The target is a STAS domain-containing protein from Thiomicrospira, and the sequence used may cover just one domain.

Target sequence: MSSQVTLPENLTIHHINDHFAELKQSILSENENLVFDAGQIDSIDTSGLQMLLALVENLKSREVSFNWQNVNSTLKDNALNIGLVSQLQLQ

Starting minibinder, 89 residues: SKEEEDKKLLKAVSKVLEIFAERAKKGKAKKEDVLHFLYFFRSFAEDFVSDDIKDDLDELDEMISNSEKYSNKEIFEKMQEIISKLINQ

A model of the two together, with the target as the first chain:
Amino acid sequence: MSSQVTLPENLTIHHINDHFAELKQSILSENENLVFDAGQIDSIDTSGLQMLLALVENLKSREVSFNWQNVNSTLKDNALNIGLVSQLQLQ
Amino acid sequence: SKEEEDKKLLKAVSKVLEIFAERAKKGKAKKEDVLHFLYFFRSFAEDFVSDDIKDDLDELDEMISNSEKYSNKEIFEKMQEIISKLINQ
């Protein structure tokens, strides 16, 4: 059974500490399959992308599969600009 | 266990640090991106604070406050030192 983690609207340096604390708790409870819902993302900076990469690397190390839903241009364009599209599996 | 979960999370952050440290070695790291990671890392490390890394965290706070005094390489090396200590304790 897969679980959905909804990403917050503002994945930016001013909010990243609170977001990482909440999101890591959500992914640590998953053991089989996880879906990131990106539909609410309105802004994201380099710290948000770095946080997402840390979450993804944790899932990979635990052999938990994941995929994305509702990927928008905000997420995709910023991931492309920093060169993380492949590492985040946003292709 | 919580200790095993913590170690896997630390290793994930260490992997992200390696990715951006490699960019800095090749001259491809913008200072702004390094400072974003430094801020994230400092906050992340707060969950693991101990007497062994207290001085190290003060040094990170110095780098955050006076970032122009430190090269990207120095900043990444300090973070790599800290994450290595956290993984091994």
């Amino acid at each position: 059974m897969s679980s959905q983690v909804t990403l917050p609207e503002n994945l930016t340096i001013h909010h990243i500490n609170d977001h990482f604390a909440e999101l890591k708790q959500s992914i640590l409870s998953e053991n089989e399959n996880l879906v990131f819902d990106a539909g609410q993302i309105d802004s994201i900076d380099t710290s948000g992308l770095q946080m997402l990469l840390a979450l993804v690397e944790n899932l990979k190390s635990r052999e938990v599969s994941f995929n994305w839903q509702n990927v928008n241009s905000t997420l995709k364009d910023n991931a492309l600009n920093i060169g993380l599209v492949s590492q985040l599996q946003l292709q | 266990s919580k200790e095993e979960e913590d170690k896997k999370l630390l290793k994930a952050v260490s992997k992200v640090l390696e990715i951006f440290a490699e960019r800095a070695k090749k001259g491809k790291a913008k200072k702004e991106d390094v400072l974003h990671f430094l801020y994230f890392f400092r906050s992340f490390a707060e969950d693991f604070v101990s007497d062994d890394i207290k001085d190290d965290l003060d040094e990170l706070d110095e780098m955050i406050s006076n970032s122009e005094k430190y090269s990207n390489k120095e900043i990444f090396e300090k973070m790599q030192e800290i994450i290595s200590k956290l993984i091994n304790q």

The site is mostly helical. It combines hydrophobic target residues such as Phe20, Met51, Leu53 and Ala54 with polar ones such as Asn17, Lys24 and Gln50, plus a loop at Gly83. The binder meets it with its first two helices. All structures and outcomes here are model predictions, not experimental measurements.

## Mutant 1

Here L9M and V16M sharply lower predicted binding. Both swaps are in helix 1: Met9 settles against target Lys24 and Asn58, while Met16 trades target Ala54 for Gln50. Binder Lys15 loses target Glu57, and hydrogen bonds to target Gly83 and Gln50 disappear. The longer side chains may disturb how the helix sits.

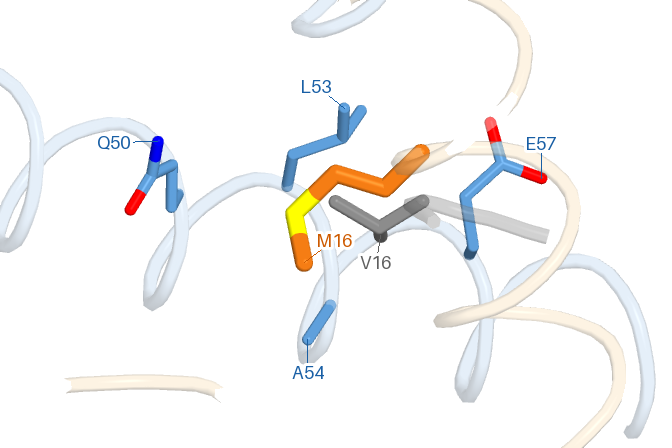
V16M beside target Gln50, Leu53 and Ala54, with the old side chain gray, the new one orange and target residues blue. The close-ups each come from a single predicted structure, whose polar contacts are dashed; the description keeps to bonds found in a majority of the models.

## Mutant 2

The combination L9I, V16L, F20L and R23A is predicted to fall far behind the starting design. Leu20 only grazes target Gln50, where phenylalanine rested against Gln50 and Ile82. Ala23 cannot make arginine's hydrogen bonds to the target backbone at Ile82 and Gly83. The binder shifts, and helix 1 loses its hold on target Glu57 and Arg62.

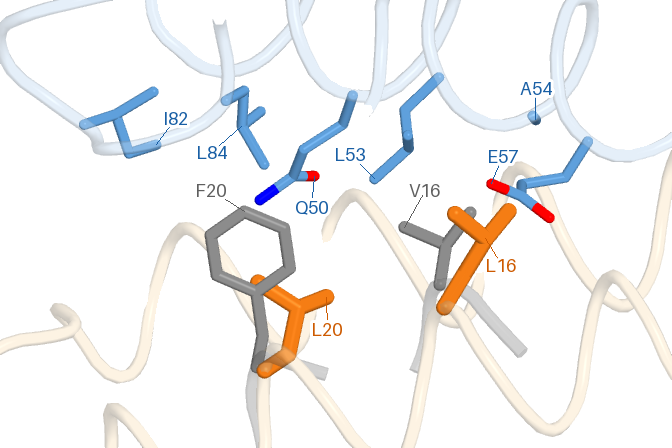
V16L and F20L near target Gln50, Leu53, Ala54 and Ile82.

## Mutant 3

With A12E and F20M in place, the binder is expected to bind far more weakly. No reliable pose emerges, so new contacts are unknown. Binder Ala12 lay against target Glu57 and Asn58, where a glutamate could bring both crowding and charge repulsion, though losing the ring at binder position 20 may also matter.

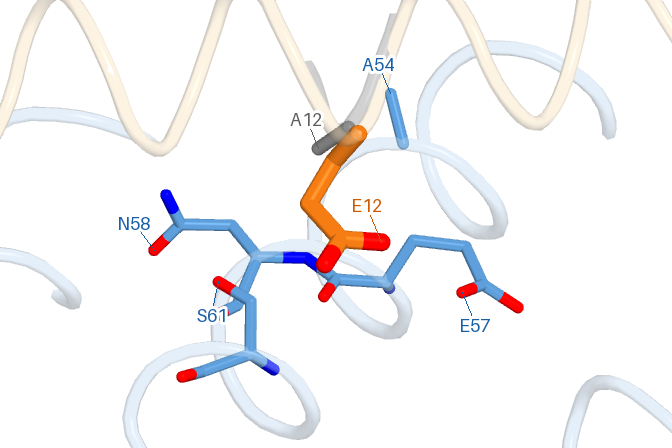
A12E laid onto the earlier pose, beside target Glu57 and Asn58.

## Mutant 4

For R23E and F44L, modelled binding worsens greatly, and the binder's placement is uncertain. Glutamate cannot replace arginine as a hydrogen-bond donor to the target's Ile82–Gly83 backbone, and Leu44 removes a ring that lay against target Phe20. Either could be costly.

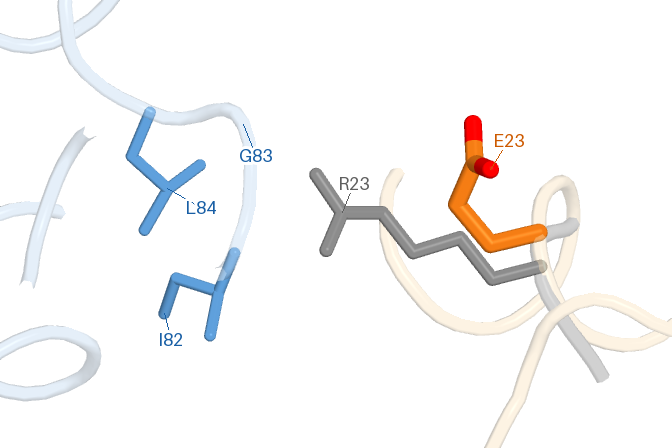
R23E beside target Ile82, Gly83 and Leu84.

## Mutant 5

After I19E, F20Q, D33N and D47G, the complex is predicted to form much less readily, with no dependable pose. Two hydrophobic side chains on helix 1 turn polar, the hydrogen-bond partner of target Thr46 changes, and glycine removes the acid that paired with target Lys24. These effects cannot be separated.

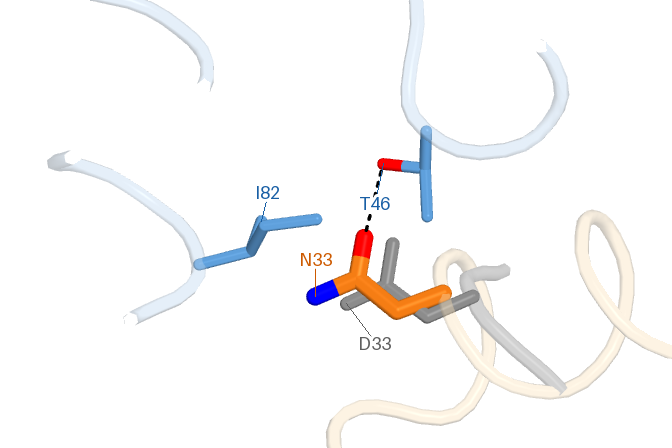
D33N near target Thr46 and Ile82.

## Mutant 6

Introduce A12V and F37Q, and predicted binding declines steeply, again without a trustworthy pose. Branched valine may be too bulky where alanine met target Glu57 and Asn58. On helix 2, glutamine replaces a nonpolar surface that rested on target Gln50.

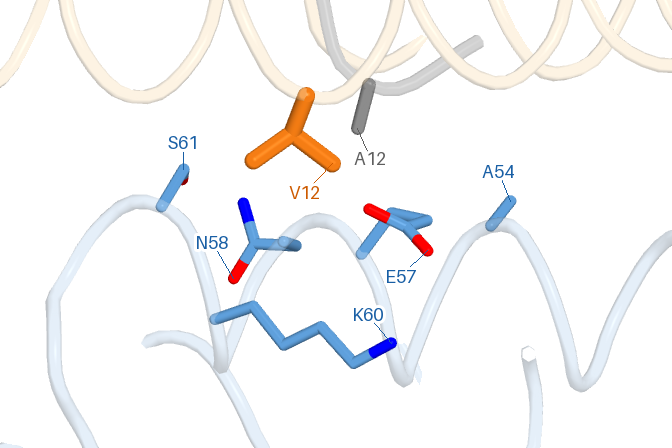
A12V beside target Ala54, Glu57 and Asn58.

## Mutant 7

Here A12Q, K15N, F20I and Y39I greatly reduce expected binding. The model cannot place this binder with confidence. The swaps enlarge position 12, remove a positive charge beside target Glu57, and take away rings that met target Gln50, Ile82 and Ile13. Crowding at position 12 is again plausible but unproven.

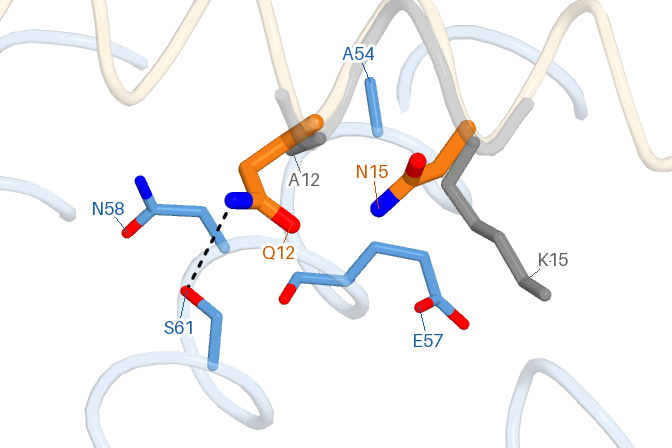
A12Q and K15N near target Glu57, Asn58 and Ser61.

## Mutant 8

The set F37L, Y39H, S43A and D52L is a predicted improvement on the starting design. Leu37 keeps both the packing and the backbone hydrogen bond with target Gln50, and His39 still meets target Ile13. Ala43 stays against target Asn17 without serine's hydrogen bond, while Leu52 sits in a loop with no lasting target contact.

Binder Phe40 now also reaches target Gln50 and Ala54, perhaps because the smaller residue at 37 lets it settle. No single swap can be credited. All four carry forward into the best design so far.

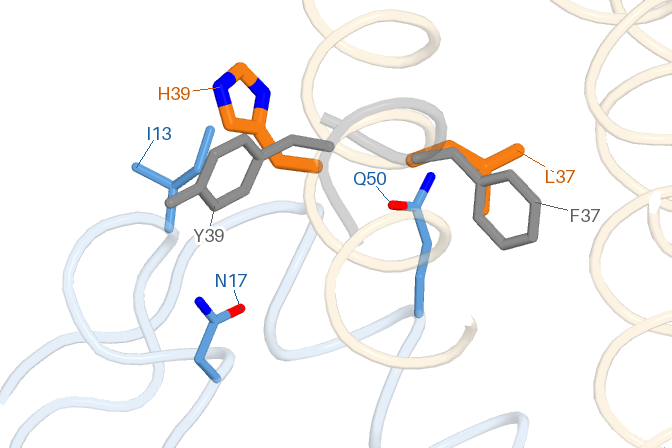
F37L and Y39H with target Ile13, Asn17 and Gln50.

## Mutant 9

With V16L, F20L, L37F and F40L, the binder is predicted to trail the best design so far by a wide margin. It adopts a different pose: Leu16 moves onto a patch that includes target Thr46 and Ile82, Leu20 loses steady contact, and Phe37 lacks the backbone bond to target Gln50. Leu40 leaves target Ala54. The rings at binder positions 20 and 40 may help fix the original orientation.

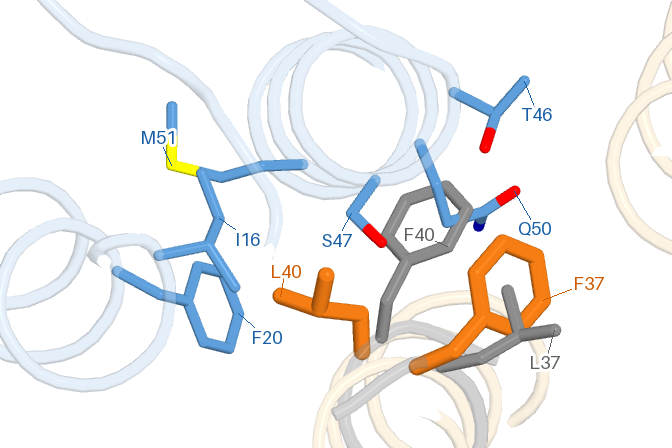
F40L and L37F with the two binders overlaid, near target Phe20, Gln50 and Met51.

## Mutant 10

For H39M and A43L, computed binding worsens. The new side chains keep the same target partners, Ile13 and Asn17, so leucine's extra bulk adds no new one. Binder Arg23 loses its distant bond to target Gly83, but the contacts do not clearly explain the decline.

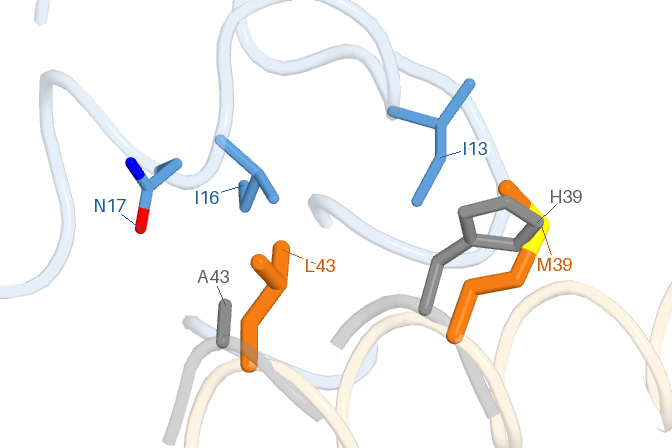
A43L and H39M beside target Ile13, Ile16 and Asn17.

## Mutant 11

Upon L9Y, I19T, D33G and D47E, the modelled complex forms far less readily. Tyr9 exchanges target Phe20 for Asn58, and Thr19 only brushes target Gln87. Gly33 gives up the hydrogen bonds to target Thr46 and Gln50 and may loosen helix 2. Glu47 preserves the salt bridge to target Lys24, but binder Phe40 and Ala43 lose target Ala54 and Asn17, respectively.

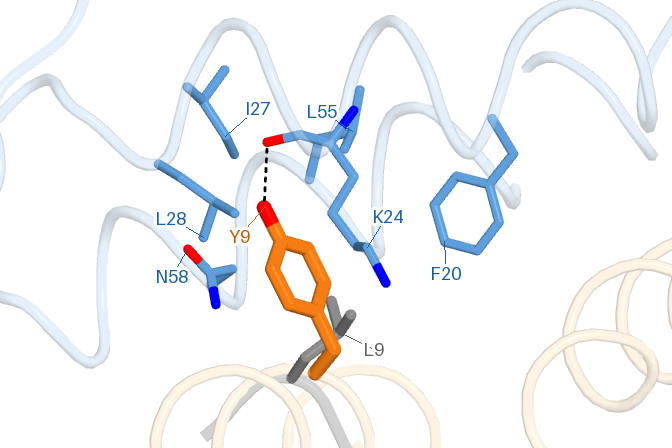
L9Y near target Phe20, Lys24 and Asn58.

## Mutant 12

Introduce V13Y, D33N, H36S and D47Y, and the result is a large predicted decline. Tyr13 and the backbone of Ser36 gain hydrogen bonds to target Gln50, but binder positions 33 and 37 lose theirs. Serine forfeits histidine's broad packing over target Ile13, Asp45, Thr46 and Ser47, and Tyr47 touches target Lys24 without a salt bridge. The new bonds apparently cannot offset these losses.

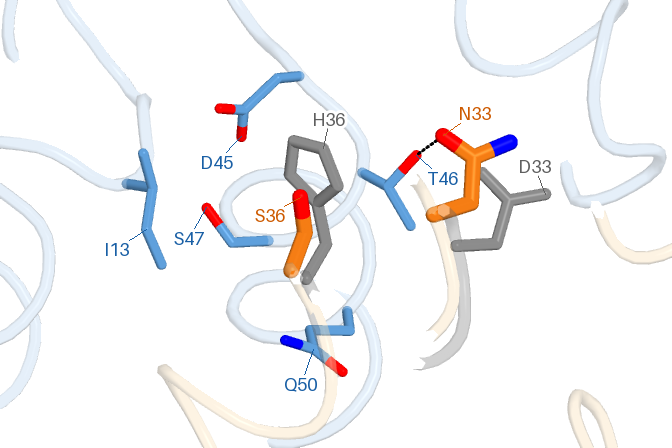
H36S and D33N near target Ile13, Thr46, Ser47 and Gln50.

## Mutant 13

Here L37A and F40I cut predicted binding heavily. Ala37 keeps its backbone bond to target Gln50 but no longer packs against it. Ile40 reaches target Ser47 and Gln50, abandoning Phe20, Met51 and Ala54. Shrinking both side chains probably leaves the hydrophobic center underfilled.

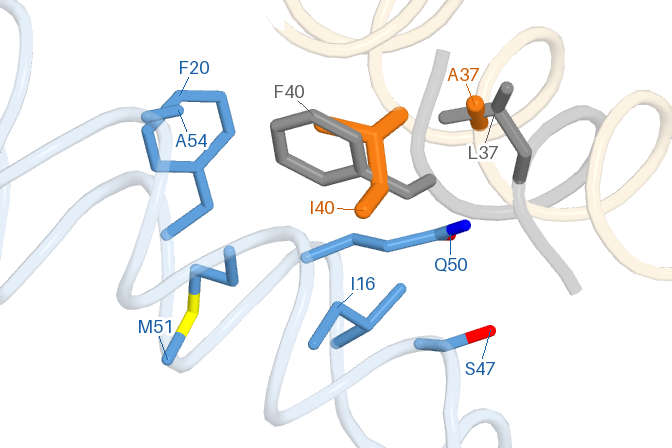
F40I and L37A against target Phe20, Gln50, Met51 and Ala54.

## Mutant 14

The pair L9I and L37V leaves predicted binding about level with the best design so far. Ile9 adds target Asn58 to Phe20 and Lys24, and Val37 still rests on target Gln50. Helix 1 gains some packing, while backbone hydrogen bonds involving target Gln50 and Gly83 are lost, suggesting those bonds are not indispensable. Neither swap is kept.

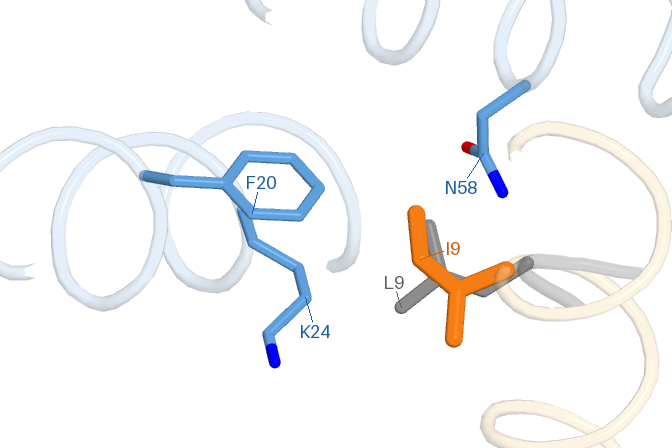
L9I beside target Phe20, Lys24 and Asn58.

## Mutant 15

With R23K and L57M in place, the binder is predicted to outbind the best design so far. Lys23 makes the same hydrogen bonds as arginine to the target backbone at Ile82 and Gly83, where a positively charged donor suits carbonyl oxygens. Met57, in helix 3, has no stable target contact. The contacts leave the gain unexplained, and both swaps carry forward.

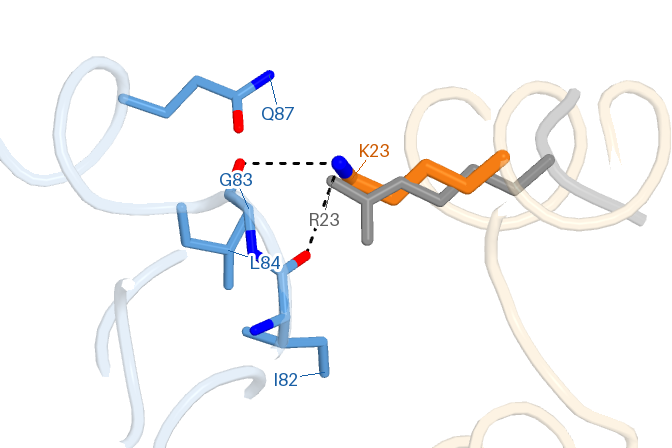
R23K beside target Ile82, Gly83 and Gln87.

## Mutant 16

For V13M, L37Q, F40L and D47G, expected binding drops greatly. Met13 reaches target Phe20, and Gln37 contacts target Thr46 and Gln50 but lacks leucine's backbone bond. Leu40 again misses target Ala54, and Gly47 removes the salt bridge to target Lys24. Binder positions 33 and 36 also lose backbone bonds, suggesting that helix 2 sits less well.

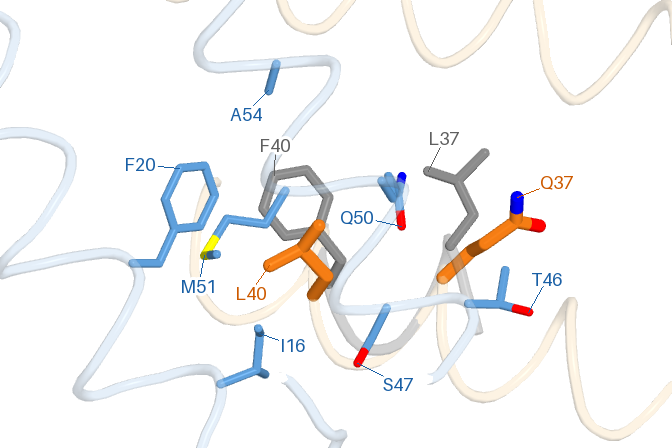
F40L and L37Q near target Phe20, Thr46, Gln50 and Ala54.

## Mutant 17

After E3K and D33H, the complex is predicted to form about as readily as before. Position 3 makes no sustained target contact with either charge. His33 loses the hydrogen bond to target Thr46 but keeps the packing there and the backbone bond to target Gln50, so an acid seems optional here. Neither swap is retained.

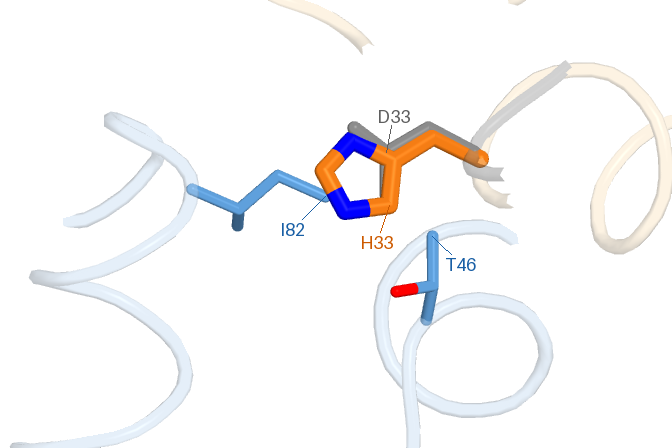
D33H near target Thr46 and Ile82.

## What the predictions favor

The best design overall is mutant 15, which carries R23K, F37L, Y39H, S43A, D52L and L57M. It has a confidently modelled interface and better predicted binding than the start.

Final sequence: SKEEEDKKLLKAVSKVLEIFAEKAKKGKAKKEDVLHLLHFFRAFAEDFVSDLIKDDMDELDEMISNSEKYSNKEIFEKMQEIISKLINQ

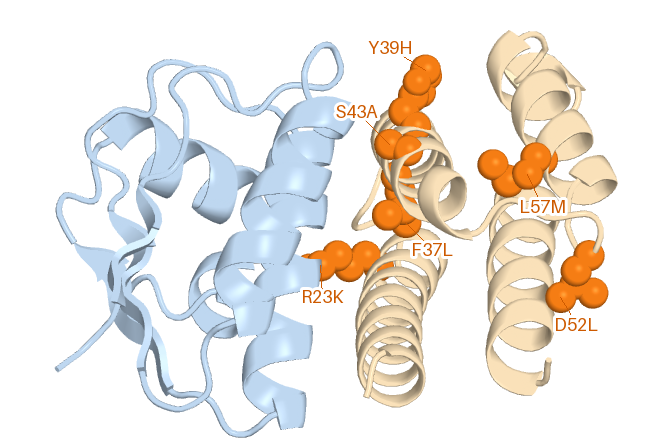
The final complex, with the target pale blue, the binder pale orange and side chains changed from the start as orange spheres.

Every mutant combines swaps, so preferences at single positions remain inferences. The predictions favor a hydrophobic center, with binder Phe40 over target Phe20, Met51 and Ala54, binder Phe44 against target Phe20, and binder Phe20 against target Gln50, Ile82 and Leu84. Position 37 suits a medium-sized nonpolar residue, leucine or valine, beside target Gln50. Compact side chains appear to suit the binder's close approaches: Ala12 at target Glu57 and Asn58, Val16 at target Leu53 and Ala54, and Ala43 at target Asn17.

Around that center, the predictions favor a positive donor at position 23 for the target's Ile82–Gly83 backbone, His36 across target Ile13, Thr46 and Ser47, and an acid at position 47 facing target Lys24. Position 33 accepts aspartate or histidine against target Thr46.

The changes to avoid are those seen only in mutants with weaker predicted binding: enlarging binder positions 12, 16 or 43, replacing the phenylalanines at 20, 40 or 44, putting alanine or glutamine at 37, and removing the positive charge at 23 or the negative charge at 47.